The target is a protein containing a DUF952 domain, a family of unknown function, and the binder is a nanobody of 121 residues. Every structure and binding outcome described here comes from a predictive model, not from experiment.

Target sequence: MSASEIYKIINKDEWAAAEAAGVFKGASIDLTDGYIHFSTPAQAPETAALHFTGQEGLLLVSVSTDALGDALKWEASRGGDLFPHLYAPLEMSHVTRVDDLPVGTDGKHLFPAHVAAVGESS

Starting nanobody: QVQLVESGGGLVQAGGSLRLSCAASGYTDSILTIGWFRQAPGKEREGVAAMMTIGDMTLYADSVKGRFTISRDKGKNTVYLQMDSLKPEDTATYYCAAKSEIGLVVQEKQWGQGTQVTVSS

Modelled complex:
């Protein structure tokens, strides 16, 4: 199983700080596990539901897996599926796009259409 | 495998400082991440500071930013936690932990036995 793009869900203020610094060095949750958490296209909606339900002000940051090299590891996690974990800082040059991740009326986040298309093209 | 031994804990008054050491031995070139966790009685173990070996980056818990500094020896065999401006809330058992990669497979986290830090008011 592989994905050509992976996603980070992050607060706008936190991402703005990373952009100003030129590098994202992880969120508080990333400290506990010792790597930067990402999700595949298939995993991202569940990640939002489990950890971000109802939260506004979120972004979906897209990163190409090819840009990350050997620092990107695929490890079994919740439910036994492989999740992409980055054992290095995320450089802004590796980011392919950033989209708003708004909250819908049911409290679930509304994912951009290209997320589904990327998951199918592989 | 990596083996981790902590030292430097003790009793200190609030406002004081301690420096913890974590001596790593064995398969140390395989370490991806090394850092410090702590656990106070009745609380869950929490991350304090971590260092990734790729990119030389550090992460800190918000509760310790500006007071604690993680660093390592140039030989990468010893990692330190300098703890300044200590508060009674910092009282805990402090554990060194590392994640390693063997044959492109990331291993489960390895833990030291812990060292006690007690901060009196």

Both chains are numbered sequentially, without an antibody numbering scheme. The site on the target combines a stretch from Lys25 to Ile36, which includes a short helix at Asp30 to Asp33, with strand residues Lys73 and Glu75 and a loop from Tyr87 to Pro89. The nanobody meets it with its binding loops, CDR1, CDR2 and CDR3, and with framework residue Phe37. Each variant carries one swap and is compared with the parent, the best design up to that point.

The first variant changes methionine 57 to tyrosine in CDR2, where the methionine rests against the target's Lys25 and Pro89. The swap is predicted to be harmless, but no improvement. Tyrosine keeps both contacts and hydrogen-bonds to target Glu91, while binder Ile54 loses touch with target Ala88. Gain and loss may cancel, and the parent stays.

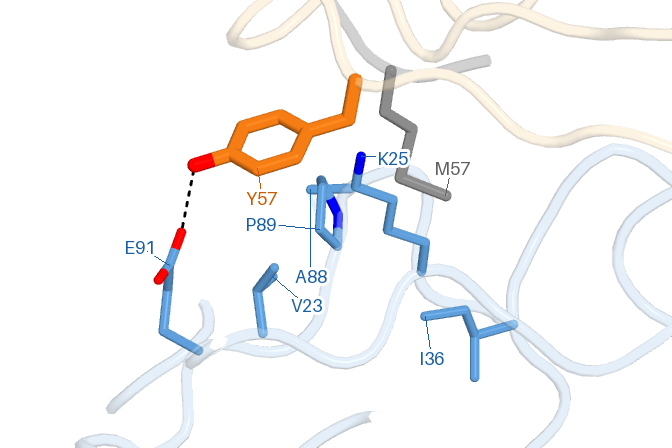
Methionine 57 to tyrosine near Lys25, Pro89 and Glu91, with the old side chain gray, the new one orange and target residues blue. These views use one predicted model apiece and draw its polar contacts as dashes; the text follows the consensus of the predictions, so the two can differ.

In CDR3, Lys109 hydrogen-bonds to the backbone of target Thr32. With the swap of lysine 109 to tryptophan, predicted affinity rises, and this variant becomes the parent. Tryptophan keeps the bond and lies against target Asp33 and Gly34. Binder Lys99 also trades its links to Glu75 and Tyr87 for a hydrogen bond to the Asp33 backbone. The broad ring probably helps by covering surface that a slender lysine leaves open.

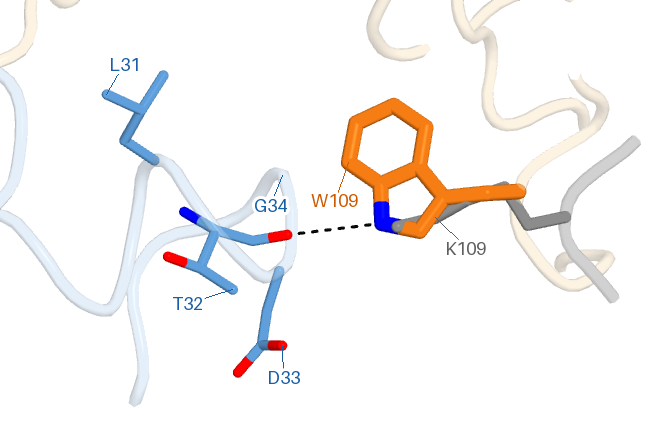
Lysine 109 to tryptophan, beside target Thr32, Asp33 and Gly34.

Leu59 of CDR2 now touches the target's Lys25, Gly26, Asp30 and Leu31. Changing leucine 59 to asparagine leaves predicted affinity about level, so leucine is retained. Asparagine still touches Leu31 and hydrogen-bonds to the Gly26 backbone. It resembles leucine in size and branching, and the new bond may offset the lost packing.

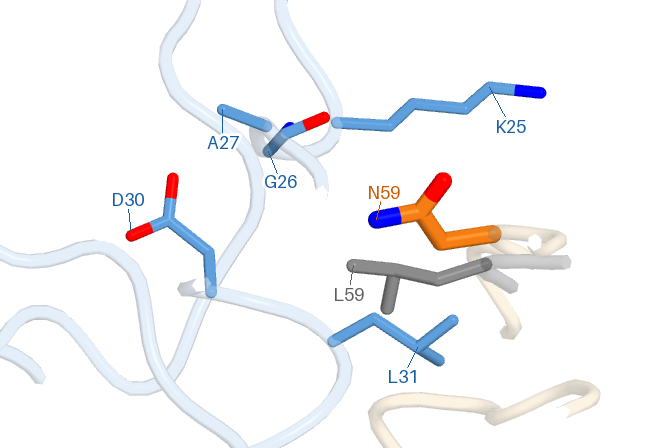
Leucine 59 to asparagine, with target Lys25, Gly26, Asp30 and Leu31.

The next swap, lysine 99 to tyrosine, replaces the CDR3 residue that bonds to the backbone of target Asp33. This variant is much less likely to bind, by the model, which cannot place it reliably on the target. With no dependable contacts to inspect, one can only suggest that a long, rigid ring does not fit where a flexible lysine does.

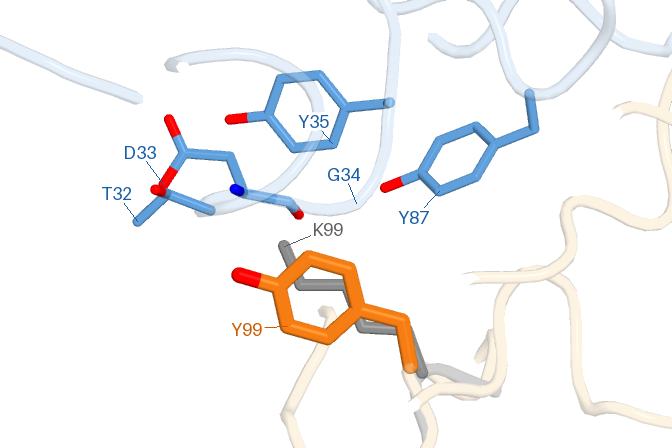
Lysine 99 to tyrosine, laid onto the parent's pose near target Asp33, Gly34 and Tyr87.

Another variant changes lysine 99 to histidine, again replacing the partner of the target's Asp33 backbone. It is computed to be favorable and becomes the parent. Histidine preserves the hydrogen bond and adds contact with target Gly34 and Tyr87, while binder Met57 reaches Ala88. A compact polar ring seems able to both bond and pack in a space too tight for tyrosine.

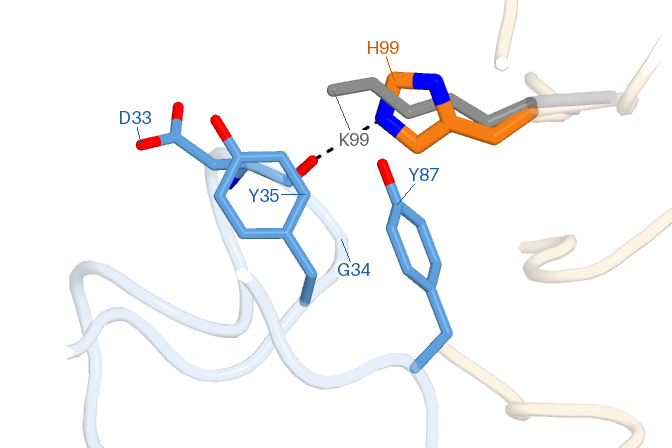
Lysine 99 to histidine, among target Asp33, Gly34, Tyr35 and Tyr87.

Leucine 59 to proline alters the residue lying across target Lys25, Gly26, Asp30 and Leu31. Predicted affinity falls sharply. Proline reaches only Lys25 and Leu31, and binder Met52 and Met57 lose their contacts with Tyr87 and Ala88, respectively. Proline constrains the backbone and lacks an amide hydrogen, so it may distort this side of CDR2.

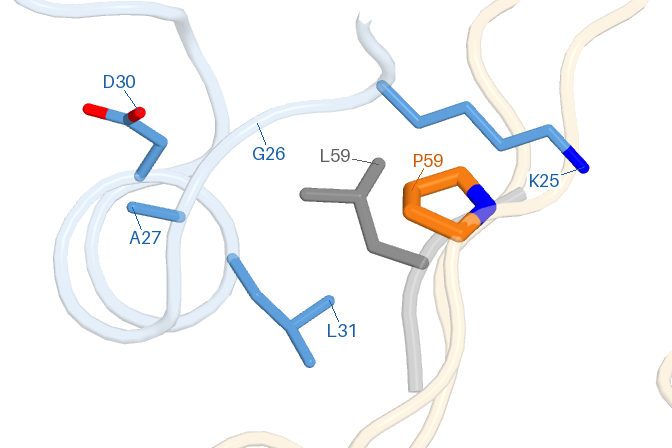
Leucine 59 to proline, facing target Lys25, Gly26, Asp30 and Leu31.

Leucine 59 to tyrosine puts an aromatic ring against that same patch, and the swap is predicted to be very harmful. Tyrosine touches target Lys25 and Leu31 and bonds to the Lys25 backbone, but Gly26 and Asp30 drop out of contact, and binder Met57 leaves Ala88. The new hydrogen bond apparently cannot make up for a poorer fit.

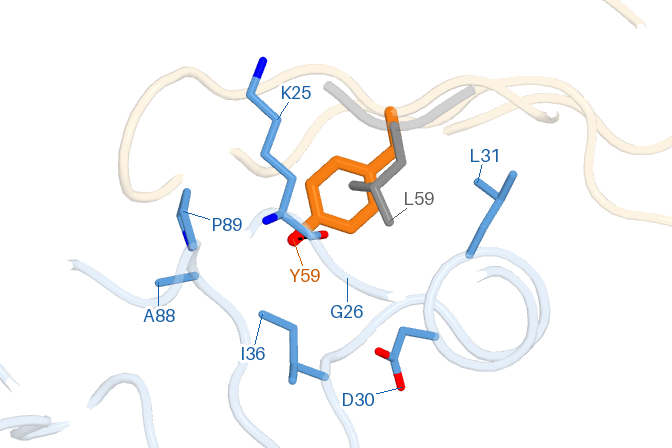
Leucine 59 to tyrosine, with target Lys25, Gly26, Asp30 and Leu31 among the residues shown.

In CDR1, Leu32 leans on the target's Tyr87. The swap of leucine 32 to isoleucine is computed to be strongly unfavorable. Isoleucine still meets Tyr87, yet binder Ile54 loses target Ala71 and binder His99 loses Gly34. Because isoleucine branches closer to the backbone than leucine does, it may nudge the neighboring loops out of place.

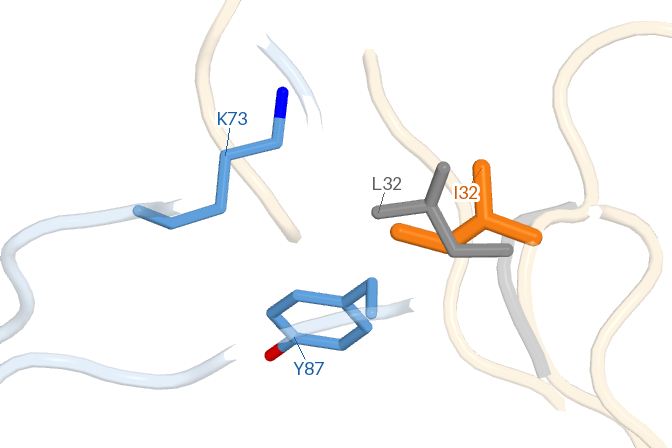
Leucine 32 to isoleucine, near target Lys73 and Tyr87.

Leucine 59 to glutamate brings a negative charge to the position touching target Lys25, Gly26, Asp30 and Leu31. Predicted affinity falls. Of these partners glutamate keeps only Lys25, and binder Met57 shifts from Ala88 to Val23. An acid probably suits neither the nonpolar Leu31 nor the like-charged Asp30.

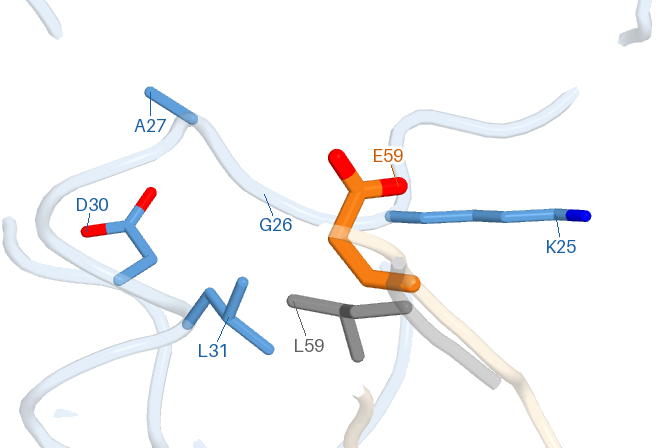
Leucine 59 to glutamate, near target Lys25, Asp30 and Leu31.

Leucine 32 to valine shortens the CDR1 side chain that meets target Tyr87. By the model, this variant is far less likely to bind. Valine holds on to Tyr87, but binder His99 no longer rests against Gly34 or Tyr87. Valine shares isoleucine's early branch, which suggests that leucine's particular shape helps to seat His99.

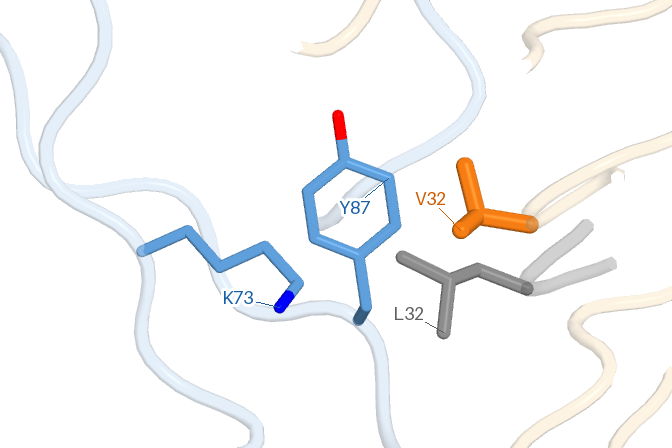
Leucine 32 to valine, with target Lys73 and Tyr87.

Leucine 59 to glycine removes the side chain that spans target Lys25, Gly26, Asp30 and Leu31. The swap is predicted to be severely harmful. Glycine only grazes Leu31, and binder Met57 again moves from Ala88 to Val23. The likely costs are an unfilled space and a looser backbone.

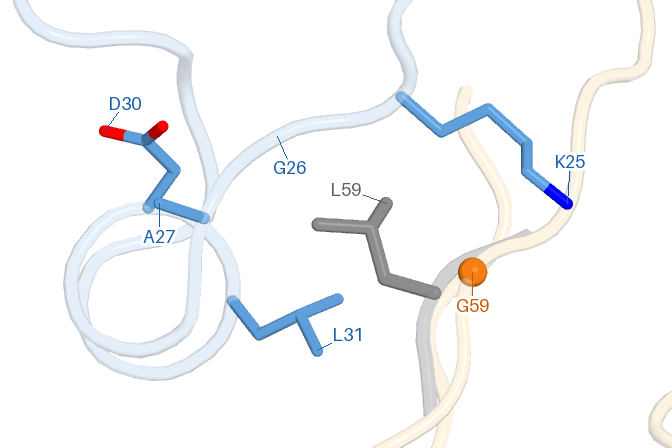
Leucine 59 to glycine, opposite target Gly26, Asp30 and Leu31.

Thr33 of CDR1 sits against target Gly34 and hydrogen-bonds to its backbone. When the swap is threonine 33 to histidine, predicted affinity drops steeply, and the model finds no trustworthy arrangement of the complex. Glycine lets a partner come very close to the main chain, so there may be room for a small hydroxyl side chain but not for a ring.

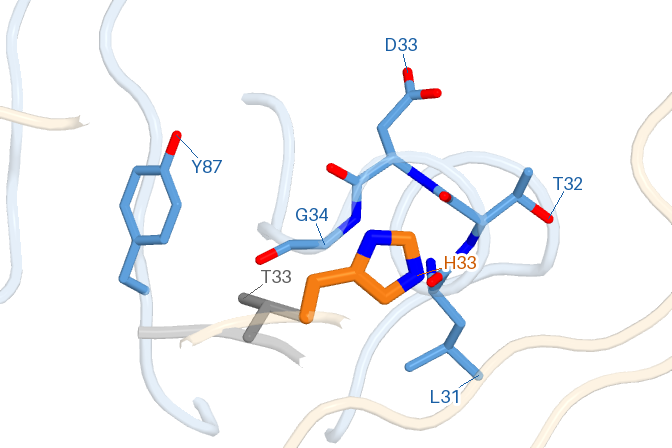
Threonine 33 to histidine, near target Asp33, Gly34 and Tyr87.

In CDR3, Glu101 forms a salt bridge with the target's Lys73. Glutamate 101 to aspartate, which keeps the charge on a shorter side chain, is computed to be highly unfavorable. The salt bridge survives, and the only contact lost is between binder Leu59 and target Asp30. The contacts do not explain so large a drop.

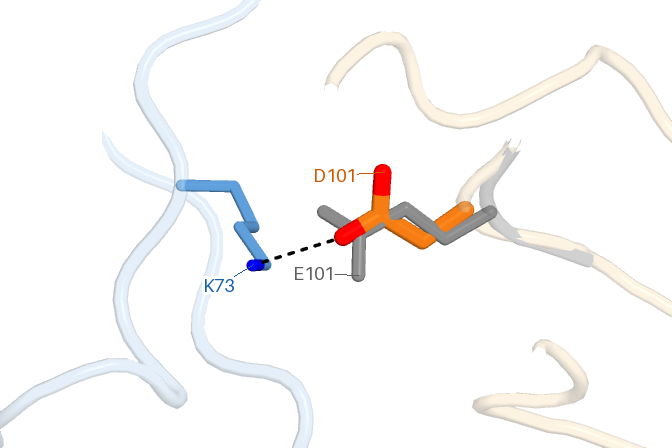
Glutamate 101 to aspartate, beside target Lys73.

Glutamate 101 to proline takes away the charge that pairs with target Lys73. The variant is much less likely to bind, by the model, and its position on the target is uncertain. Proline cannot form the salt bridge and may also bend CDR3, though the aspartate result shows that charge alone is not enough here.

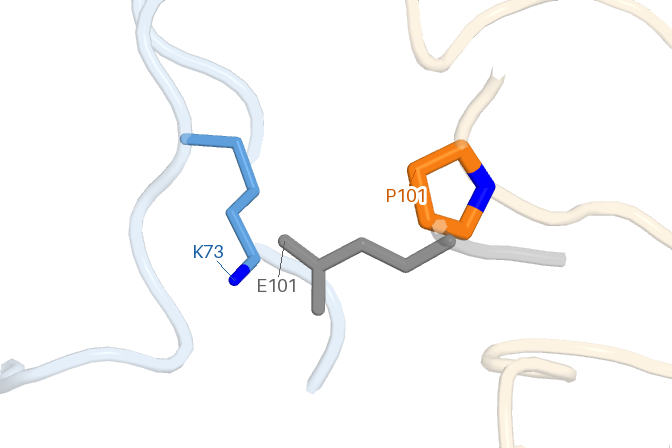
Glutamate 101 to proline, laid onto the parent's pose beside target Lys73.

Val106, also in CDR3, nestles against target Lys73, Glu75 and Tyr87. Valine 106 to leucine is predicted to be very harmful, and no reliable complex emerges. The added length may be more than this spot can hold without displacing the loop.

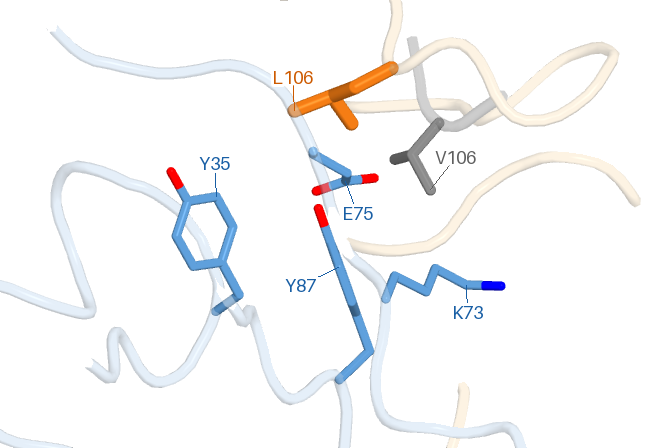
Valine 106 to leucine, among target Tyr35, Lys73, Glu75 and Tyr87.

Tryptophan 109 to lysine restores the starting residue in place of the ring that covers target Asp33 and Gly34 and bonds to the Thr32 backbone. Predicted affinity falls a long way. Lysine keeps the bond but not the packing, and binder Met52, Met57 and Leu59 lose Tyr87, Ala88 and Gly26, respectively. The ring thus appears to steady the interface well beyond its own neighbors.

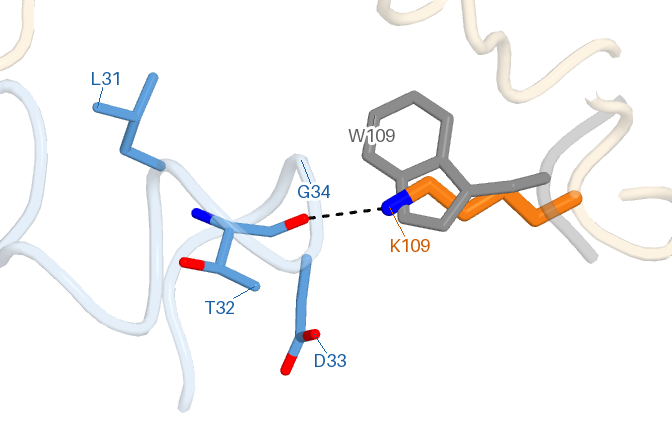
Tryptophan 109 to lysine, beside target Thr32, Asp33 and Gly34.

Valine 106 to glutamate places an acid where the parent touches target Lys73, Glu75 and Tyr87. The swap is computed to be unfavorable. The interface rearranges: glutamate hydrogen-bonds to target Tyr35, touches Ser77 and His85, and pairs its backbone with that of Ala76. It also lies close to the like-charged Asp33, whose backbone bond to binder His99 is lost. That repulsion and lost bond may outweigh the new contacts, and as with leucine, a longer side chain seems not to fit valine's place.

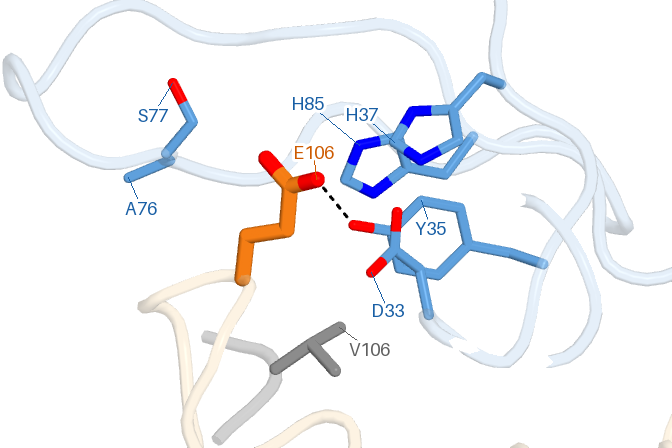
Valine 106 to glutamate, with the parent laid onto the new pose near target Asp33, Tyr35, Ala76, Ser77 and His85.

Methionine 57 to serine trims the CDR2 residue that touches target Lys25, Ala88 and Pro89. The swap is predicted to be helpful, and the variant becomes the parent. Serine touches only Pro89, so added contact cannot explain the gain. Since tyrosine made little difference earlier, bulk seems unnecessary here, and a small polar residue may be easier to accommodate than a long, flexible one.

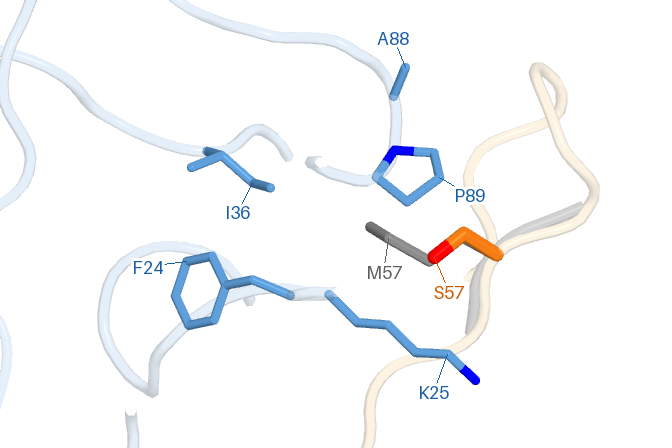
Methionine 57 to serine, near target Lys25, Ala88 and Pro89.

This variant is the best design overall, carrying Trp109, His99 and Ser57. The model is confident of its interface and finds it far more likely to bind than the starting nanobody.

Final nanobody: QVQLVESGGGLVQAGGSLRLSCAASGYTDSILTIGWFRQAPGKEREGVAAMMTIGDSTLYADSVKGRFTISRDKGKNTVYLQMDSLKPEDTATYYCAAHSEIGLVVQEWQWGQGTQVTVSS

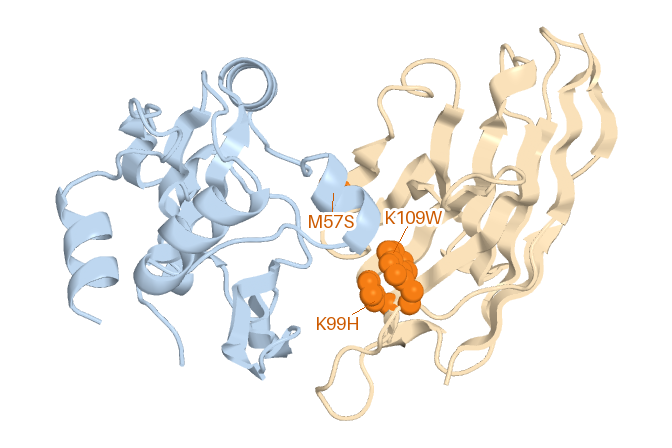
The final complex, with the target pale blue, the binder pale orange and the changed side chains as orange spheres.

The predictions favor a binder that grips the target's backbone from Thr32 to Gly34 with side chains that both hydrogen-bond and pack: a broad tryptophan at 109, a compact histidine at 99 and a small threonine at 33. Around target Tyr87 they favor nonpolar residues of exact shape, leucine at 32 and valine at 106, and opposite Lys73 they favor glutamate at 101. The patch from Lys25 to Leu31 suits leucine at 59, with the similarly sized asparagine tolerated, while serine is preferred at 57 beside Pro89. Binder Phe37, Met52 and Ile54 also contact the target but remain untested.

The model argues against tyrosine at 99, histidine at 33, lysine at 109, proline at 59 or 101, tyrosine or glycine at 59, and acids at 59 or 106, which end up near the target's acidic helix. Even conservative swaps at 32, 101 and 106 carry large predicted costs, so at this site the length and branching of a side chain appear to matter as much as its chemical class.